Fitting a minibinder to an anti-sigma factor antagonist

How can a small helical protein cover a surface where methionines, leucines and isoleucines lie among charged side chains and exposed backbone? Burying nonpolar groups is generally favorable, but polar groups stripped of water need new partners. That is the problem posed by this site on an anti-sigma factor antagonist from a Chlamydiota bacterium.

The target, possibly one domain of the full protein: MPIILMSMGIGVEITVEQEGDIHLVTIEGRVDAATTPIVEKKLAKLLDISKKIAIDCSNIDYLSSAGMRLLLSMTKKMHAAKKKLAFFGMSDDVMEIIRMAGFERILKIFSTKKEALKSFD

The starting binder, of 92 residues: NLEILRKLLEIFKRVIDADDPEANKAIKKLEKLIKKEEDGDDVDDDDDDAEVIDIFIFFGKRLEKKLKENPKFSDDVTKFREIQEKFVEQLL

Predicted complex (target, then binder):
Amino acid sequence: MPIILMSMGIGVEITVEQEGDIHLVTIEGRVDAATTPIVEKKLAKLLDISKKIAIDCSNIDYLSSAGMRLLLSMTKKMHAAKKKLAFFGMSDDVMEIIRMAGFERILKIFSTKKEALKSFD
Amino acid sequence: NLEILRKLLEIFKRVIDADDPEANKAIKKLEKLIKKEEDGDDVDDDDDDAEVIDIFIFFGKRLEKKLKENPKFSDDVTKFREIQEKFVEQLL
Repeated sequence: MPIILMSMGIGVEITVEQEGDIHLVTIEGRVDAATTPIVEKKLAKLLDISKKIAIDCSNIDYLSSAGMRLLLSMTKKMHAAKKKLAFFGMSDDVMEIIRMAGFERILKIFSTKKEALKSFD
Repeated sequence: NLEILRKLLEIFKRVIDADDPEANKAIKKLEKLIKKEEDGDDVDDDDDDAEVIDIFIFFGKRLEKKLKENPKFSDDVTKFREIQEKFVEQLL
């Protein structure tokens, strides 16, 4: 069902929810050179104001080098501000791309939401 | 970045087969990035970083395939991963 929404011409969908002091971001679809500006624009204020961001990556279908640079940029910004950022639920295909790019050690990536949220403790 | 890009080019030219057209296109992309850096275009360009990451993904797959076929490429893969790690650290 999420694929039908993505095929309606956007290529990426972003939802932001709040659970206590944690902002939960869901990214669905393709994160590539065409869609990263949309993600950046949607999340710009959140990166400035939130101290704890967990990103649900379980419905990311494709992650390009531009998408990878975006994840790194978010990580850099939060790390510099001593804030918490975690990613979770990435597919095996997406994880392989992250490993090939050399980013596995610097992105805080977890298998589950529970593990990602626990890392904020 | 210029030192990192030159080291990458050296490894890729040694490892990649001359009859691999996709790899040769990626090598040409890397050569263009090197020339851009040599010409003093030192503006921090997000598109250039994305191209380097794309090159890492592409050549990482090629180098792992080469290592699987022939262990003699072990040192080349190790050097590539060290260069990649250095580039990633500079982005933080």

Every structure and every effect on binding here is computed, not measured. The binder meets the target with its third and fourth helices. Each mutant is made from the incumbent, the best design so far, and its replacements are kept only if it is predicted to bind better.

I57F enlarges a residue in the binder's third helix that rests against target M68, I97 and A101. Does it weaken or strengthen predicted binding? It weakens it. The model cannot place the mutant with confidence, so its contacts are unknown. A rigid ring may be too bulky for this nonpolar spot.

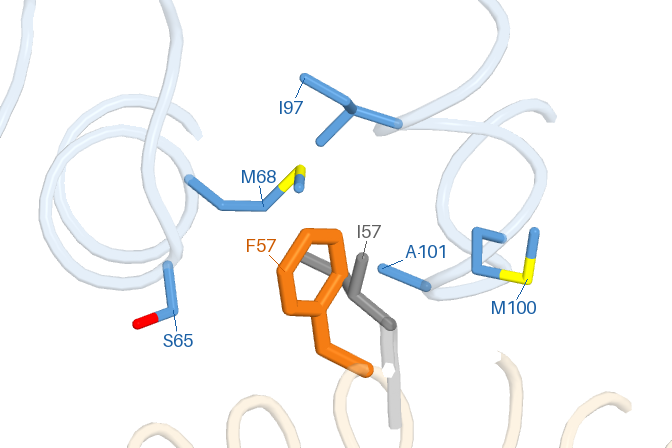
I57F beside target M68, I97, M100 and A101, with the old side chain gray, the new one orange and target residues blue. Throughout, dashed lines are the polar contacts of just the one model drawn; the text goes by what most predictions agree on, which may be fewer bonds.

I53Q and V88L come together. Binder I53 lies against target S65, R69 and F103, while V88, in the fourth helix, meets target F103 and I106. Suppose mutant and incumbent are said to bind about equally: true or false? False; the mutant is predicted to bind worse, and has no reliable pose. A polar amide beside the target's phenylalanine is a plausible cost, but the replacements cannot be separated.

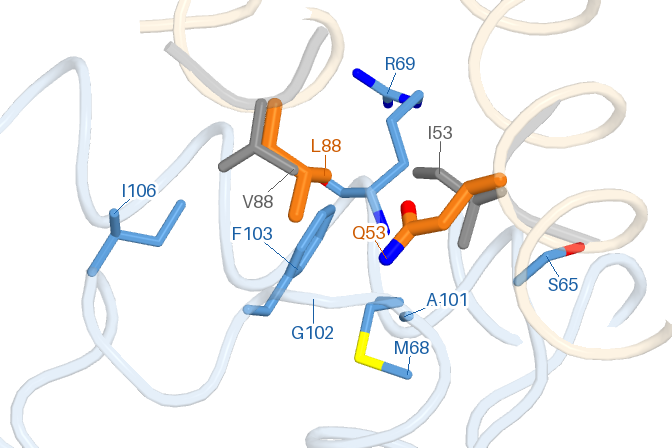
I53Q and V88L, laid onto the incumbent's pose, near target S65, R69, F103 and I106.

Binder Q84 hydrogen-bonds to the backbone of target M100 and A101 and touches A101 and G102. Does Q84M impair binding? Yes, in the prediction it does. Methionine keeps the contact with A101 and G102 but loses the hydrogen bonds, and binder A50 and L92 lose their links to target S65 and L72, respectively. Similar length apparently cannot substitute for an amide that satisfies exposed backbone.

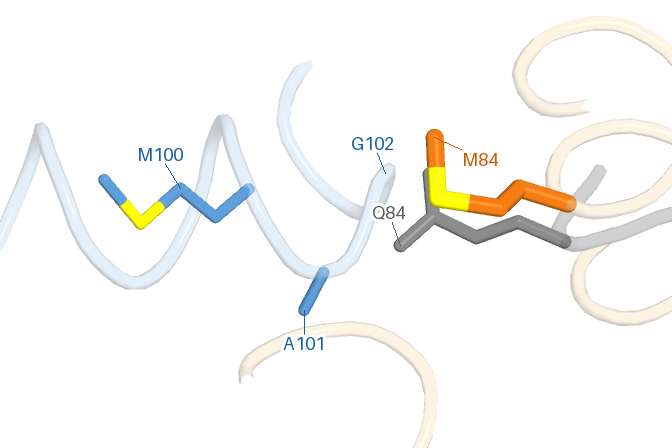
Q84M with target M100, A101 and G102.

D49G and I53M alter neighbors on the third helix that both touch target R69, with I53 also reaching target S65 and F103. Is binding expected to weaken or strengthen? To weaken. G49 makes no lasting contact, and M53 keeps R69 and F103 but leaves S65, as do binder A50 and D54. Binder L91 gains target F103. The hold around the serine seems to loosen, perhaps also because glycine destabilizes helices.

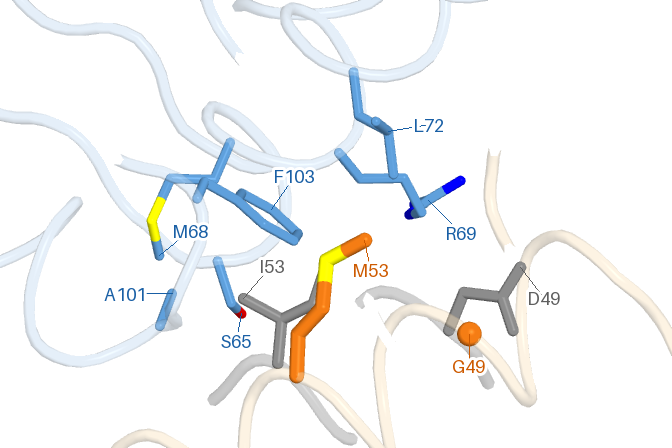
I53M and D49G near target S65, R69 and F103.

D54L makes a nonpolar residue of an aspartate that sits against target S65. Is it true that the mutant binds about as well as the incumbent? No; it is predicted to bind worse. Leucine still touches S65, so the contacts do not explain the loss. A bulky, oily group may be poorly suited to this polar spot.

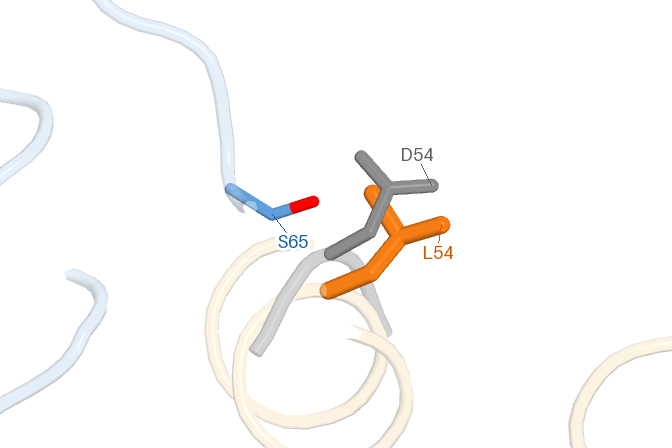
D54L beside target S65.

I53L and I57L move the branch point of two isoleucines, the first touching target S65, R69 and F103, the second target M68, I97 and A101. Does the pair impair modelled binding? Yes. L53 loses S65, L57 adds S65 and M100, and binder D46 no longer lies snugly against target R69. With composition unchanged, shape is the likely cause; wider contact need not mean better fit.

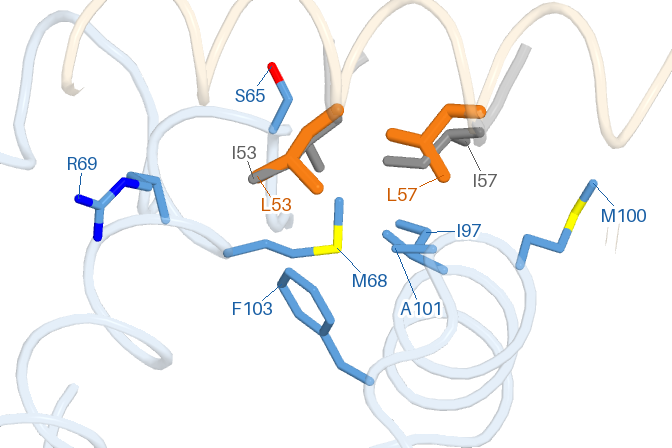
I57L and I53L among target S65, M68, R69, I97, M100, A101 and F103.

R81L and Q84E both fall in the fourth helix. Binder R81 only grazes target R99 and M100, while Q84 hydrogen-bonds to the backbone of target M100 and A101. Do they weaken or strengthen predicted binding? They weaken it greatly, leaving no trustworthy pose. Neither leucine nor charged glutamate can donate a side-chain hydrogen bond to a backbone carbonyl, which may explain the loss, though their shares are unknown.

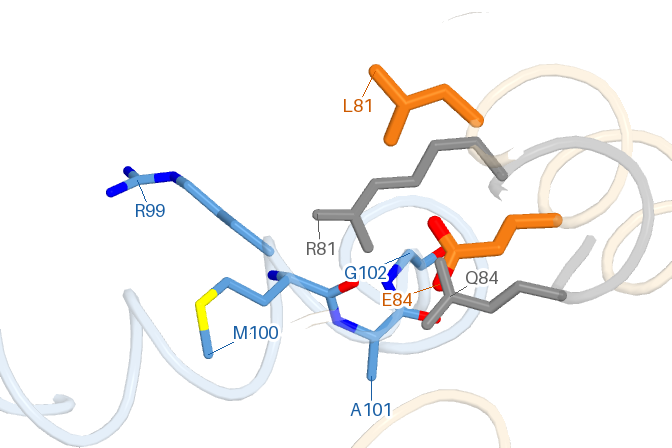
Q84E and R81L beside target R99, M100, A101 and G102.

I53M is now paired with L91K. Binder I53 touches target S65, R69 and F103; L91 leans on target L72, with a backbone hydrogen bond to target K76. The claim is that binding stays about equal: true or false? False; it is computed to be worse, and the pose is uncertain. Methionine may fit poorly, or lysine may be repelled by K76.

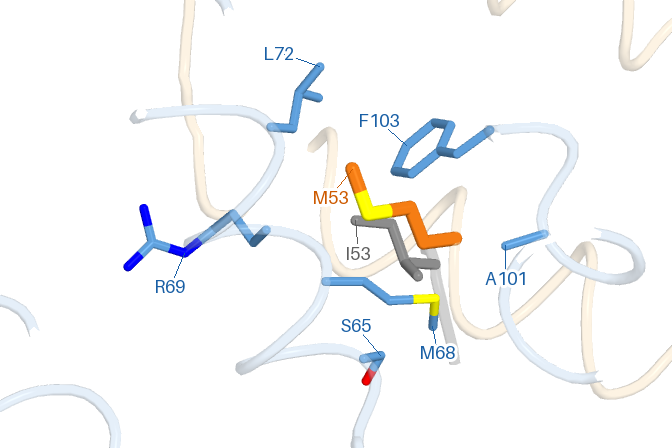
I53M near target S65, M68, R69, L72 and F103.

D46E lengthens an aspartate that forms a salt bridge with target R69, and Q84M removes the amide bonded to the backbone of target M100 and A101. Do they impair binding? Yes, the model expects so. E46 only brushes R69, and M84 touches M100 and A101 without hydrogen bonds. Binder I57 gains target S65, while L92 loses target L72. Since Q84M is unfavorable alone, D46E need not be responsible.

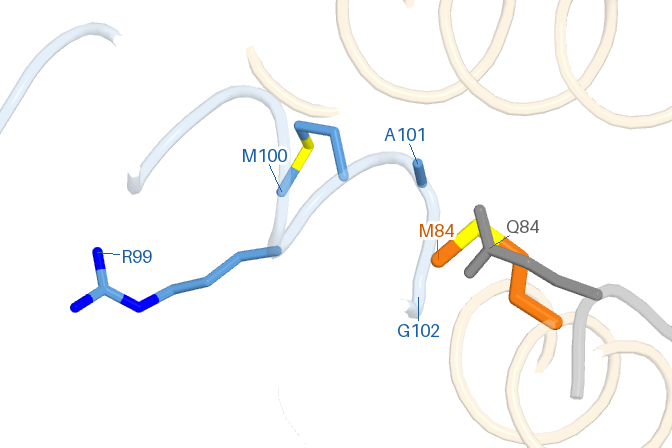
Q84M near target R99, M100, A101 and G102.

D46K reverses the charge in the salt bridge to target R69, and V88L enlarges the valine against target F103 and I106. Do they weaken or strengthen predicted binding? They strengthen it, and this mutant becomes the incumbent. L88 keeps both partners and adds target G102, while K46 lies along R69 despite their like charges. Fuller packing by leucine is a plausible reason, though neither replacement is isolated. The original salt bridge appears dispensable, and the earlier loss with V88L may have come from I53Q.

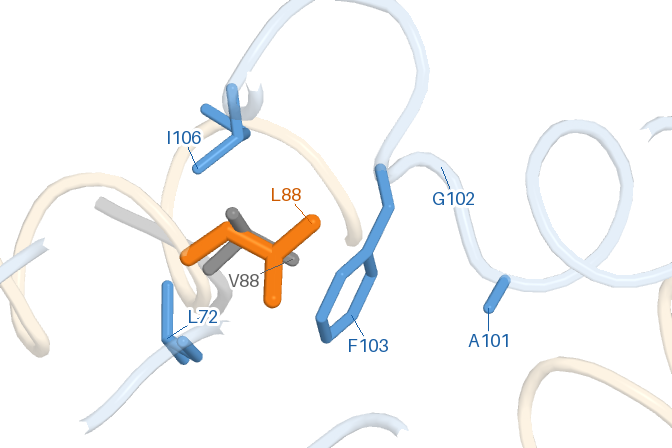
V88L with target G102, F103 and I106.

L88M changes the leucine that now covers target G102, F103 and I106. True or false: the two designs bind about equally? False; the mutant is predicted to bind worse. Methionine keeps F103 and I106 but, like valine, misses G102. Leucine's branched tip probably fills this space better.

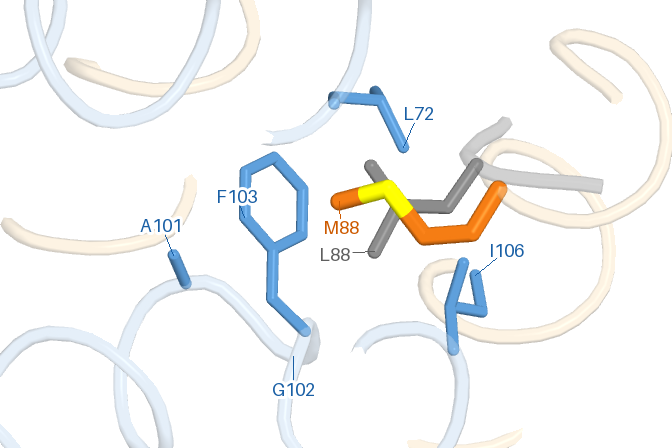
L88M with target G102, F103 and I106.

L67V shortens a third-helix residue that has no persistent contact with the target. Does it impair binding? No; predicted binding is left about intact. Valine also stays clear of the target, which probably explains the indifference. With no gain, the incumbent keeps L67.

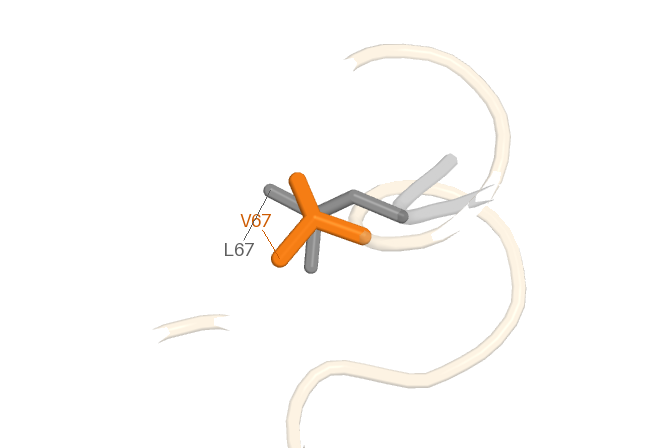
L67V, with no target residue close enough to draw.

F56L and F80Y change two binder phenylalanines. F56 rests on target A101, and F80 has no regular target partner. Is binding expected to weaken or strengthen? To weaken. L56 only skims target M100 and A101, and Y80 makes a glancing contact with M100. Losing the ring's cover over A101 may be the cost, although the added hydroxyl could also disturb the binder.

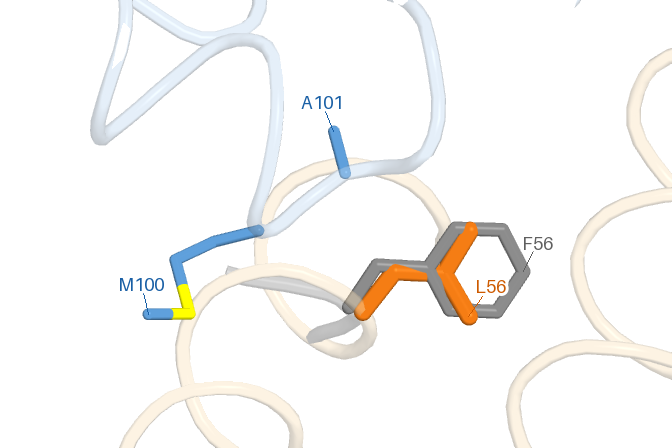
F56L beside target M100 and A101.

D49Q neutralizes an aspartate lying against target R69, and K61R changes a lysine lying against target M100. Would it be true to call mutant and incumbent about equal? No; the mutant is predicted to bind better, and both replacements carry forward. Q49 still touches R69. R61 keeps M100 and adds a salt bridge to target E96, while binder I57 loses target M68. Arginine's longer reach to the acid is a likely benefit, but Q49 may contribute.

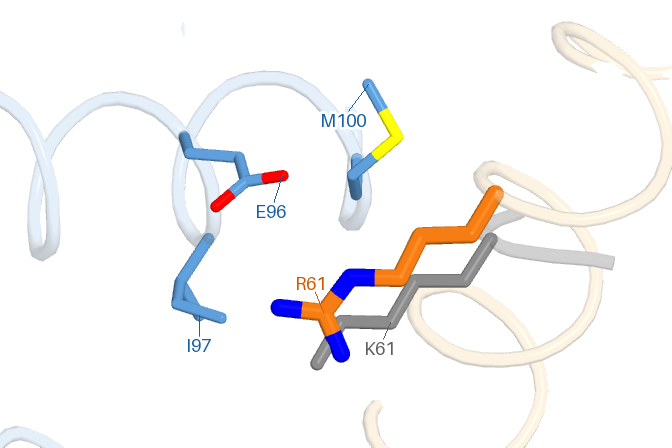
K61R with target E96, I97 and M100.

K46W and R61L remove two positive charges. Binder K46 lies along target R69, and R61 pairs with target E96 while touching M100. Do they impair predicted binding? Yes, severely. W46 and L61 still touch R69 and M100, respectively, but the salt bridge disappears, as does binder A50's hydrogen bond to target S65, which I57 now touches. Nonpolar contact seems a poor substitute for charge here, though the bulky tryptophan may be a problem in itself.

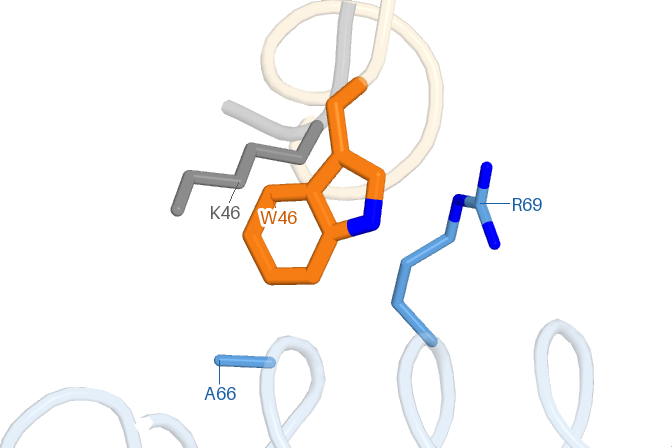
K46W beside target A66 and R69.

F56N puts a small polar residue in place of the ring resting on target A101. Does it weaken or strengthen modelled binding? It weakens it. N56 only brushes target M100 and A101, and binder R61 loses its salt bridge, although A50 gains target A66 and I57 regains target M68. Together with F56L, this suggests that the ring's size helps seat the third helix.

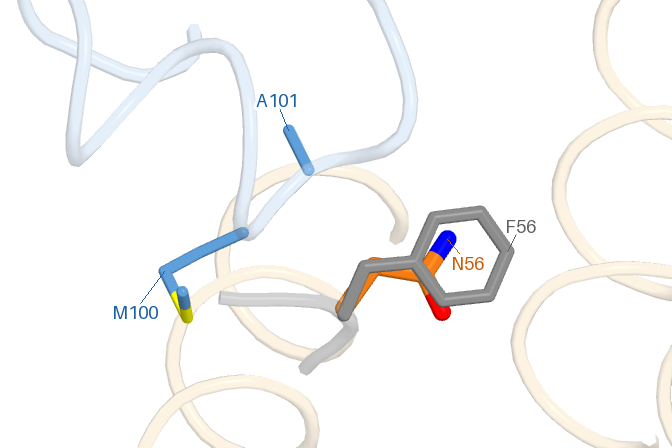
F56N beside target M100 and A101.

E89R reverses the charge of a fourth-helix residue that just grazes target I106. The claim is that the mutant matches the incumbent: true or false? False; it is predicted to bind better and becomes the incumbent. R89 lies against I106 and hydrogen-bonds to the backbone of target R105. Binder E85 also settles against R105, and L92 gains target T75. Arginine probably suits this loop because its long stem offers packing and its tip donates hydrogen bonds.

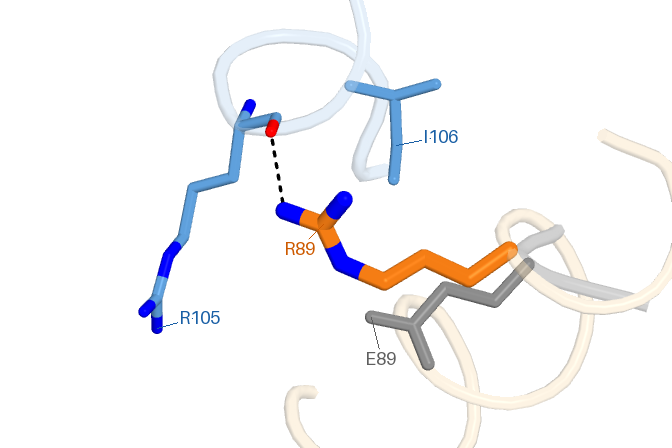
E89R with target R105 and I106.

L33I changes a second-helix residue away from the interface, and I57T changes the isoleucine now touching target M68, I97, M100 and A101. Do they impair binding? Yes, according to the model. I33 remains out of contact, and T57 retains only A101. Threonine is probably too small and polar for this patch, though an effect of L33I on the fold is not excluded.

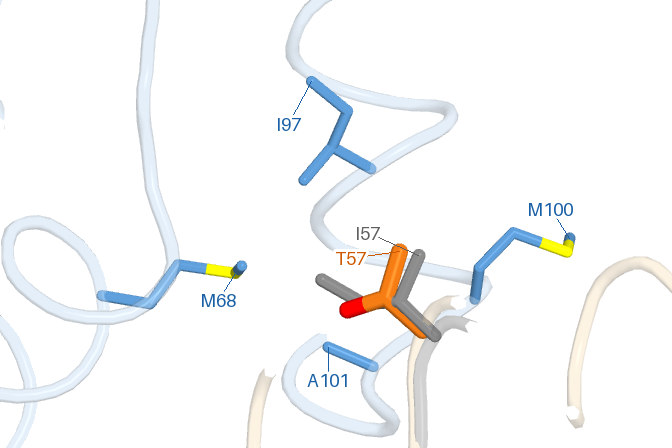
I57T with target M68, I97, M100 and A101.

D54G removes a side chain that now hydrogen-bonds to target S65, and L91Q makes a polar residue of the leucine against target L72. Do they weaken or strengthen predicted binding? Neither; it is about steady, and the incumbent stays. G54 scarcely reaches S65, Q91 still touches L72, and binder L92 loses target I106. Unless the effects cancel, neither original side chain is essential, so the earlier loss with D54L more likely reflects what leucine adds.

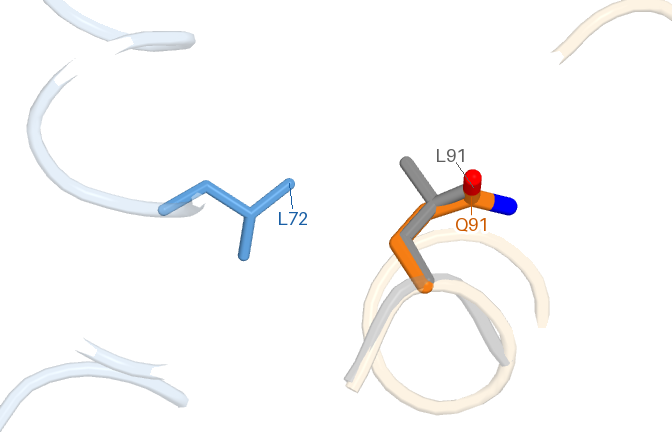
L91Q beside target L72.

The best design overall is the E89R mutant, which also carries D46K, D49Q, K61R and V88L: NLEILRKLLEIFKRVIDADDPEANKAIKKLEKLIKKEEDGDDVDDKDDQAEVIDIFIFFGRRLEKKLKENPKFSDDVTKFREIQEKFLRQLL

It is predicted to bind far better than the starting binder, with a confidently modelled interface. In this structure binder K46 also forms a salt bridge with target E40, a possible reason its charge is tolerated near target R69, and binder R81 hydrogen-bonds to the backbone of target R99 and M100.

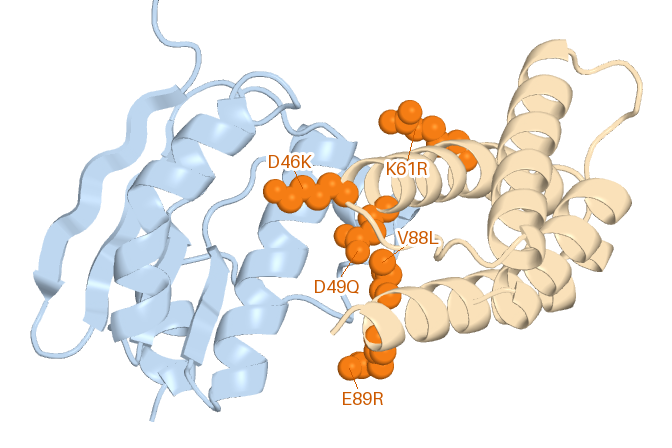
The whole final complex, with the target pale blue, the binder pale orange and side chains that differ from the start as orange spheres.

What, then, does this target want? The predictions favor a closely fitted nonpolar center: isoleucine at binder 53 against target F103, isoleucine at 57 against target M68 and I97, phenylalanine at 56 over target A101, and leucine at 88 across target G102, F103 and I106. Position 53 is tested only in pairs, so its case is less direct. Binder L92 extends the packing to target L72 and T75.

Around that center, the predictions favor hydrogen-bond donors facing the target's backbone, especially glutamine at 84 and arginine at 89, with arginine at 81 alongside. They also favor arginine at 61 for target E96 and lysine at 46 for target E40, though both arrive with other replacements, and binder E85 keeps its pairing with target R105. Positions 67 and 91 tolerate some change, and 54 appears to accept glycine but not leucine. The predictions argue against resizing or adding polarity to the central side chains, and against trading polar partners at the rim for nonpolar bulk.